Designing a minibinder against thiamine diphosphokinase

The target was thiamine diphosphokinase from Lachnospiraceae.

Target sequence: MQSNATQPKCIIISAGTFVPLEIPINEGDYVIACDAGFKYAQQLGILPDLIVGDFDSASEAEPDVIRGINEIKEHDPDRVVQLEVRKDDTDTIKAVKIALSKGYRKFYLYGTLGGKRFDHTIANIQTLLYIKHNGGRGYIFDADRMIMIAENESIKFHKGNTGYISVFSLSERALGVTLRGLMYNLENGELKNDFPLGVSNEFIIDEEAEISVKDGTLLIITEFQ

Starting binder: MSKYSKNPVARKANELYWKIAEAFRLFEKFINDGDEDGGEPSIDLEAQRELRRLKREAEAAAQ

Predicted complex (target, then binder):
């Protein structure tokens, strides 16, 4: 049986918008809850392997969540990493660094969008690039959205996909860009990070799609209608 | 098991879902790294939606 599960994965649950965790968790996988994201892990019946955060704002808004974290800290203190507030890593970056140091290279991020702070959304997108540049592959999931990075590679989308797909360059230039099997196609073209040429493209349901770049870094965002 | 929780209904639902061979097959369709076939990475977002449906059904059945 061929499976992505042959490599262990790291699942990160942050405090943004609650999203169903549909990815199966195997022995050897690593689950990290960031800050108040621990409440989602509790709702899902998951005990995180690691809980990361500063916990100051959660203590005011979510006393039951903090009580649960403190209970874990008392019985298994190695599961809880408390962060300093200033010029330190974000919770998500710290979680990623820890997982990378343990050998995890596949990252699935939930609850990283939809909070009150839009600047955190940008930081989480940067986290995907950080993962990529440290030998990993990361995905962000929302209720109707997936976000990923493609760098000097090709990504295939199976038939049956619907909705929007937007392709942005994160590099100054992305060269040799091919968009195939989509509503608006491009063959060996160019995207620049200062002009949104690839925004609001669309899947064609009966066609396989391909997004590739020979030299550059693409941000790919899909959105169901 | 390292994924234990204080919510026994949610824990049972997670265990049933994770033991279902269909969930693993759908995950392989959803995200495939490509190296096993010598091909490129592939994504199937419809398989993701099916995974979500399957998880919700398992949670309801555990109630």
């Amino acid at each position: 049986m061929q499976s992505n599960a042959t490599q262990p994965k790291c699942i990160i649950i942050s405090a943004g918008t609650f999203v169903p965790l549909e990815i199966p968790i195997n022995e050897g996988d690593y689950v990290i809850a960031c800050d108040a994201g621990f409440k989602y892990a509790q709702q899902l019946g998951i005990l995180p392997d690691l809980i990361v955060g500063d916990f100051d704002s959660a203590s005011e808004a979510e006393p039951d969540v903090i009580r649960g974290i403190n209970e874990i800290k008392e019985h298994d203190p190695d599961r809880v990493v408390q962060l300093e507030v200033r010029k330190d890593d974000t919770d998500t970056i710290k979680a990623v660094k820890i997982a990378l140091s343990k050998g995890y290279r596949k990252f699935y991020l939930y609850g990283t969008l939809g909070g009150k702070r839009f600047d955190h959304t940008i930081a989480n997108i940067q986290t995907l690039l950080y993962i990529k540049h440290n030998g990993g592959r990361g995905y962000i999931f929302d209720a109707d959205r997936m976000i990923m990075i493609a760098e000097n590679e090709s990504i295939k989308f199976h038939k049956g996909n619907t909705g929007y797909i937007s392709v942005f360059s994160l590099s100054e230039r992305a060269l040799g860009v091919t968009l195939r099997g989509l509503m608006y196609n491009l063959e060996n073209g160019e995207l620049k990070n200062d002009f949104p040429l690839g925004v609001s493209n669309e899947f064609i349901i009966d066609e396989e799609a391909e997004i590739s770049v020979k030299d550059g870094t693409l941000l790919i965002i899909t959105e169901f209608q | 098991m390292s994924k234990y929780s204080k919510n026994p209904v949610a824990r049972k639902a997670n265990e049933l879902y994770w033991k279902i061979a269909e969930a693993f097959r759908l995950f392989e369709k959803f995200i495939n790294d490509g190296d096993e076939d010598g091909g490129e990475p592939s994504i199937d977002l419809e398989a993701q939606r099916e995974l979500r449906r399957l998880k919700r059904e398992a949670e309801a059945a555990a109630q």

All structures and binding outcomes here were predicted, not measured.

The first trial swapped L45F in the binder's third helix, where leucine lay against the target's Met146, Phe203 and Thr222 and made a backbone hydrogen bond to Asn161. By the model, the variant was more likely to bind, and it became the parent sequence. Phenylalanine lost that bond but touched all those residues plus the target's Phe157 and Phe224, probably filling this hydrophobic patch more completely.

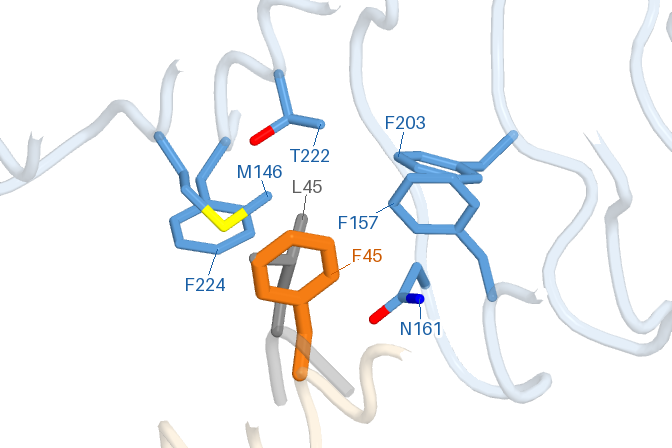
L45F, with the old side chain gray, the new one orange, and target residues including Met146, Phe157, Phe203 and Phe224 blue. Here and below, any dashes link polar atoms that lie close in one sampled model; the text goes by what most predictions agree on, which may be fewer bonds.

Trial 2 combined E40P/R49K/K55Y. The loop residue Glu40 touched the target's Ser154, while Arg49 and Lys55 in the third helix hydrogen-bonded to the target backbone at Gly160 and Leu21, respectively. Predicted binding became far less likely, and the swaps were dropped. No reliable complex emerged; proline may have distorted the loop, but its effect was not isolated.

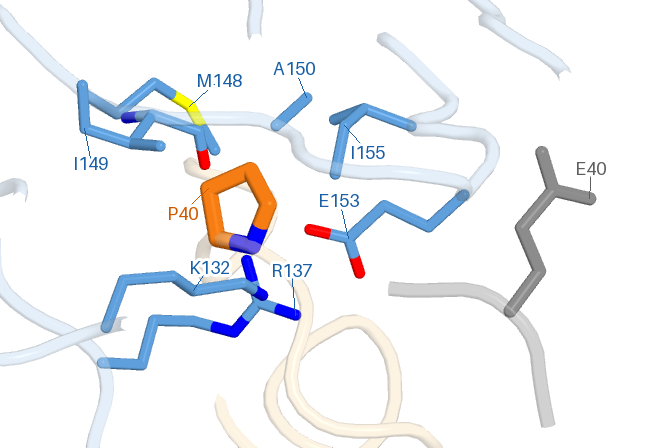
E40P overlaid on the parent's pose, near target Arg137, Glu153 and Ile155.

Trial 3 made E28V in the second helix, where glutamate only grazed the target's Ala5. The model judged this variant far less likely to bind and could not place it with confidence. So slight a contact did not explain the result.

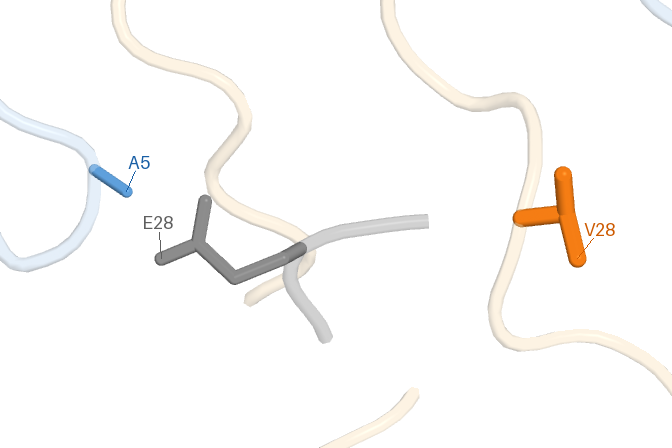
E28V overlaid on the parent's pose, beside target Ala5.

In trial 4, I31T replaced a loop isoleucine nestled against the target's Tyr108, Tyr139 and Phe141. The modelled chance of binding fell sharply, with no dependable pose. Threonine, smaller and polar, probably suited this aromatic surface poorly.

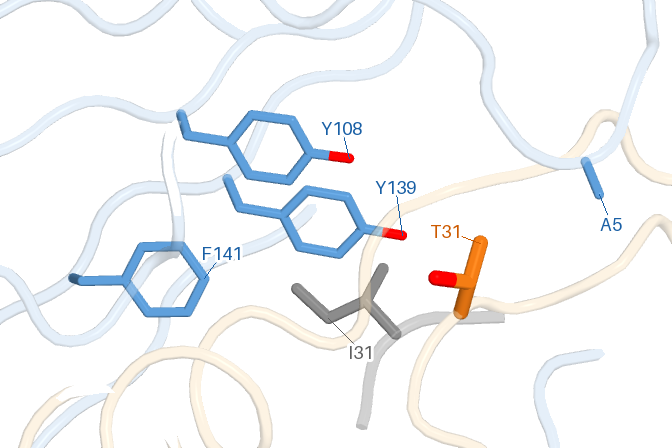
I31T overlaid on the parent's pose, near target Tyr108, Tyr139 and Phe141.

Trial 5 tested R52I in the third helix. Arginine formed a salt bridge with the target's Glu22 and a hydrogen bond to its Ala143 backbone. Binding was far less likely by the model, so the parent sequence stayed. The pose was uncertain, but a hydrophobic, beta-branched residue may have been awkward in a helix facing polar groups.

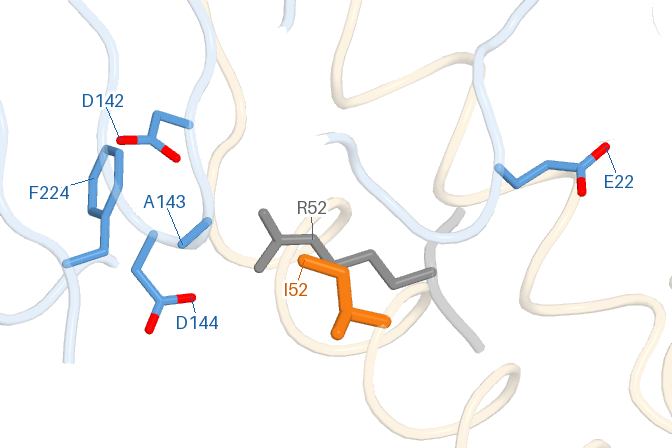
R52I near target Glu22, Ala143 and Asp144.

Trial 6 made Y17F in the first helix, where tyrosine had no consistent target contact. This variant was far more likely to bind, by the model, and became the parent sequence. Phe17 settled against the target's Glu22 and Pro24, while binder Phe30 reached target Met146 and binder Leu51 reached target Pro24. Removing the hydroxyl plausibly let the ring approach without burying a polar group.

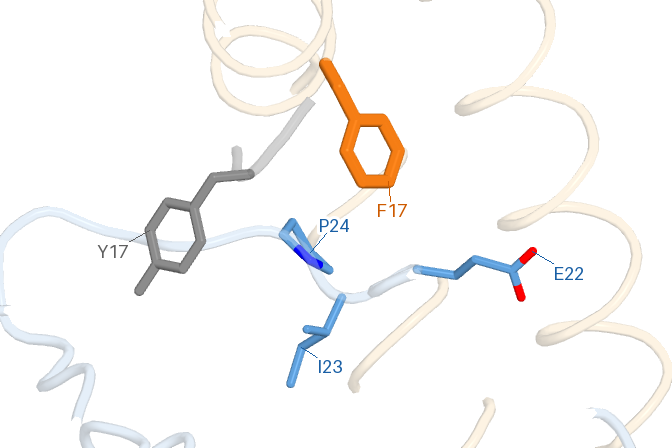
Y17F near target Glu22, Ile23 and Pro24, with the old binder overlaid on the new pose.

Trial 7 swapped P41V in the loop, where proline rested on the target's Ile155 and shared a backbone hydrogen bond with its Lys156. The prediction made binding far less likely and gave no trustworthy structure. Proline's rigid ring may have held the backbone in shape for that pairing.

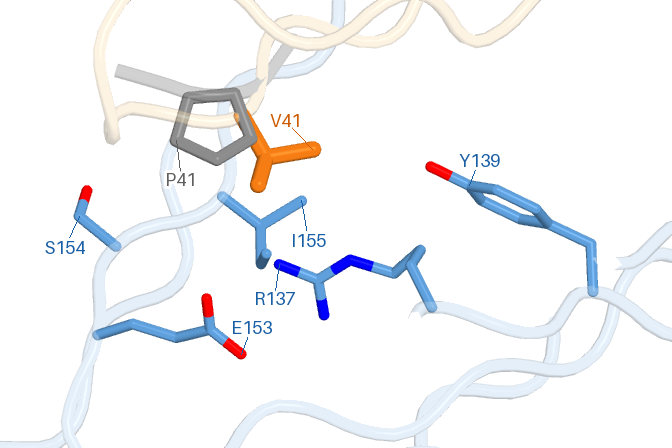
P41V near target Arg137, Tyr139 and Ile155.

In trial 8, F24H altered a first-helix ring touching the target's Pro24, Ile25 and Asn26. The variant was about as likely to bind, by the model, and was not kept. Histidine retained the Pro24 and Asn26 contacts and hydrogen-bonded to the latter, perhaps offsetting the lost contact with Ile25.

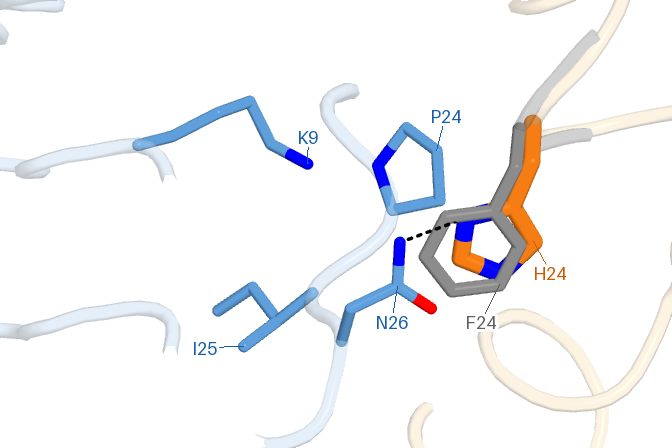
F24H near target Pro24, Ile25 and Asn26.

Trial 9 tried R49K alone, at the arginine bonded to the target's Gly160 backbone. The predicted likelihood of binding was essentially unchanged, and arginine stayed. Lysine made the same hydrogen bond, suggesting that either donor served and that this swap alone did not account for trial 2.

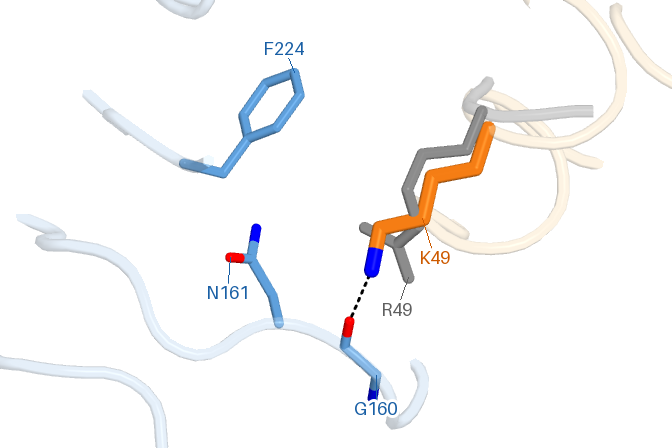
R49K near target Gly160, Asn161 and Phe224.

Trial 10 made E40N. In the parent sequence, Glu40 now hydrogen-bonded to the target's Ser154 and formed a salt bridge with its Lys156, though close to its like-charged Glu210. The model rated the variant less likely to bind. Asparagine merely touched Ser154, so losing the hydrogen bond and all contact with Lys156 apparently outweighed any relief from repulsion.

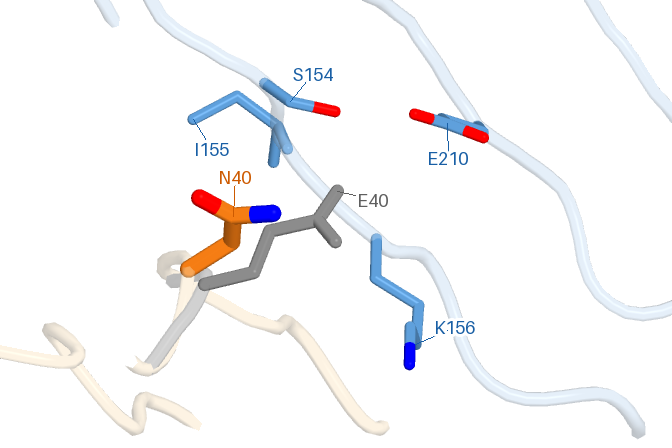
E40N near target Ser154, Lys156 and Glu210.

Trial 11 combined K6A/F24D/K55E. Binder Lys6, in the N-terminal loop, touched target Gln42; binder Phe24 covered target Pro24 through Asn26; and binder Lys55 bonded to the target's Leu21 backbone. Together the swaps made predicted binding less likely. Ala6 had no lasting contact, Asp24 offered only a hydrogen bond to target Asn26, and Glu55 just brushed target Glu22. Lost packing or the meeting of two acids could have contributed.

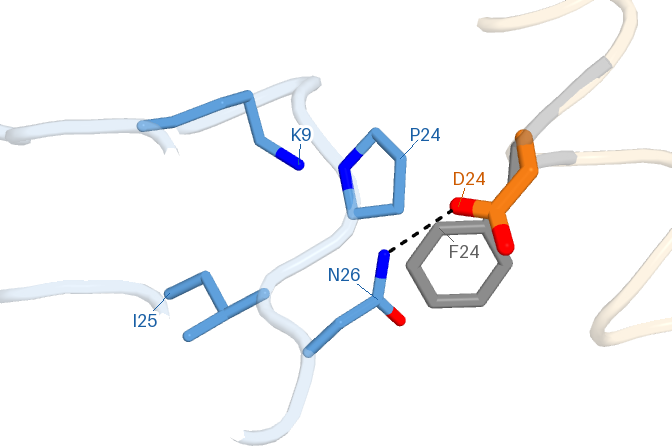
F24D near target Pro24, Ile25 and Asn26.

Trial 12 swapped W18D in the first helix, where tryptophan spanned the target's Pro24, Ile25 and Ile46. By the model this was less likely to bind, and the parent sequence stood. Aspartate still touched Ile25 and hydrogen-bonded to its backbone, and binder Lys3 gained a salt bridge to target Asp49. These gains seemingly could not replace the broad indole surface.

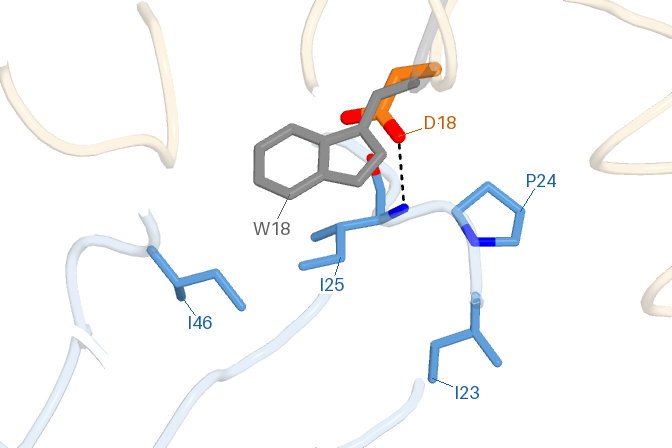
W18D near target Pro24, Ile25 and Ile46.

Trial 13 combined K6L/E40T/R52A. Lys6 touched target Gln42, Glu40 engaged target Ser154 and Lys156, and Arg52 formed salt bridges with target Glu22 and Asp144. The model found the variant more likely to bind, making it the parent sequence. Leu6 added contacts with the target's hydrophobic Ile46 and Leu47, Thr40 lay against both Ser154 and Lys156, and Ala52 scarcely reached Glu22. The added packing may have helped, though no swap could be credited alone. Arginine's salt bridges were evidently dispensable in this combination.

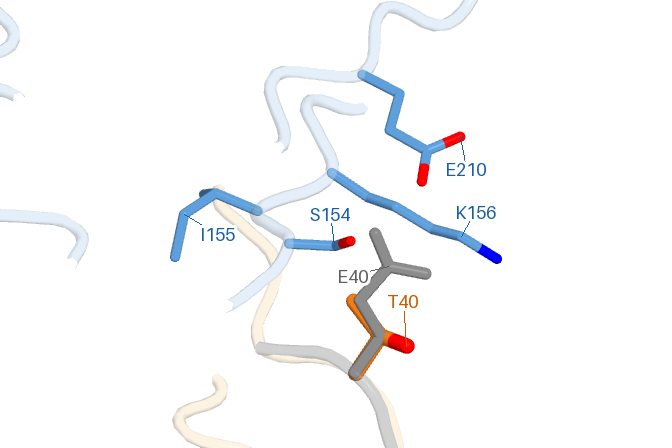
E40T near target Ser154, Lys156 and Glu210.

Trial 14 changed loop residues with Y4K/I31V/E36P. Tyr4 leaned on the target's Leu47, Glu71 and Ile72, Ile31 met its Tyr139 and Phe141, and Glu36 skimmed its Ala5 and Thr6. Binding became far less likely in the prediction, which settled on no clear arrangement. Reduced hydrophobic contact or a proline-constrained loop might have been responsible.

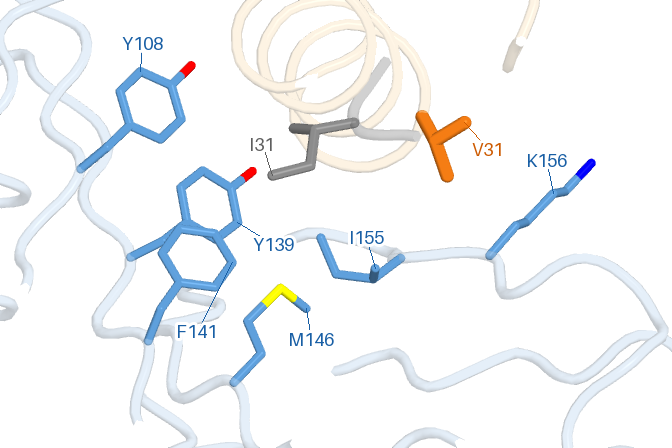
I31V overlaid on the parent's pose, near target Tyr108, Tyr139 and Phe141.

Trial 15 made A10K/F30L/D35E. Ala10 in the first helix touched target Leu44, Phe30 in the second met target Phe141 and Met146, and the loop's Asp35 formed a salt bridge with target Lys106. By the model, the variant was far less likely to bind, and its placement was unreliable. Crowding by lysine, loss of the ring and a longer acid were all possible causes.

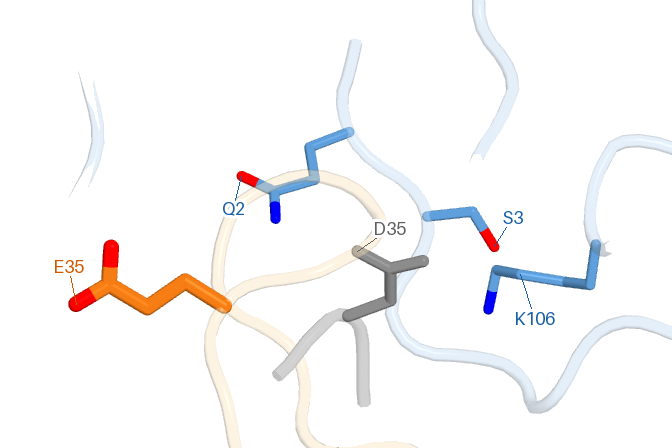
D35E overlaid on the parent's pose, near target Gln2, Ser3 and Lys106.

Trial 16 tested Y4A/R11L/F27L. Tyr4 sat against target Leu47, Glu71 and Ile72, Arg11 in the first helix against target Gly45, and Phe27 in the second against target Lys9, Ile23, Pro24 and Tyr108. The computed chance of binding dropped steeply, leaving no credible pose. Removing two well-packed rings was a plausible cause, although the swaps were not separated.

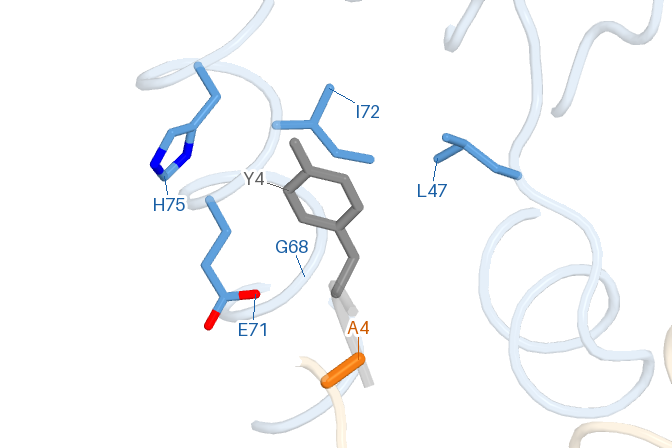
Y4A overlaid on the parent's pose, near target Leu47, Glu71 and Ile72.

Trial 17 made W18V, at the tryptophan covering the target's Pro24, Ile25 and Ile46. The variant was far less likely to bind, by the model, and was set aside. Valine held no steady contact, and nearby binder residues Phe17, Ala21 and Glu22 also lost contacts. It probably lacked both tryptophan's reach and the hydrogen bond with which aspartate had partly compensated in an earlier parent sequence.

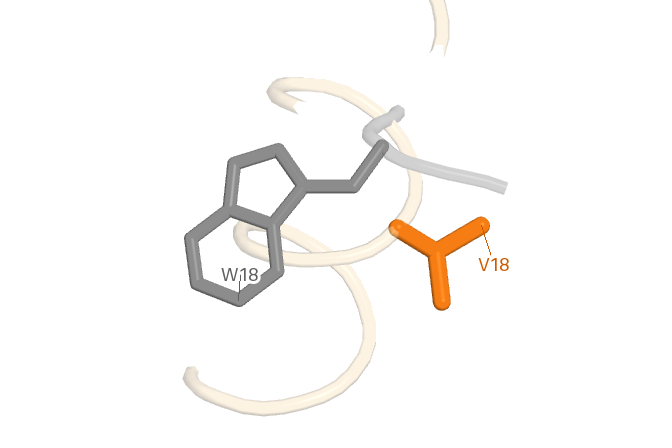
W18V, with the old binder overlaid on the new pose.

The best design overall came from trial 13 and carried K6L/Y17F/E40T/L45F/R52A. By the model it was far more likely to bind than the start, and its interface was predicted with confidence.

Final binder: MSKYSLNPVARKANELFWKIAEAFRLFEKFINDGDEDGGTPSIDFEAQRELARLKREAEAAAQ

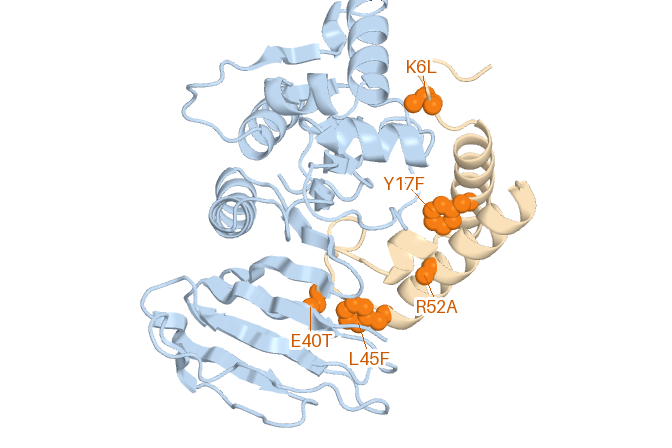
The whole final complex, with the target pale blue, the binder pale orange and side chains that differ from the start as orange spheres.

The predictions favored aromatic and aliphatic side chains across several target patches. The clearest cases were phenylalanine at binder position 45, against target Met146, Phe157, Phe203 and Phe224; phenylalanine at 17, beside target Glu22 and Ile23; tryptophan at 18, over target Pro24, Ile25 and Ile46; and isoleucine at 31, on target Tyr139 and Phe141. Binder Tyr4, Leu6, Phe27 and Phe30 fitted this pattern but were changed only in combinations.

They also favored proline at binder position 41, which, with the untested Ile43, paired with the target backbone at Lys156 and His158, and a side chain at 40 that reached target Lys156. Binder position 24 accepted phenylalanine or histidine, 49 accepted arginine or lysine, and 52 accepted alanine alongside other swaps. The swaps to avoid, by the model, were those that shrank the binder's hydrophobic anchors, replaced Pro41 with valine, or put beta-branched residues at helical positions 18, 28 and 52.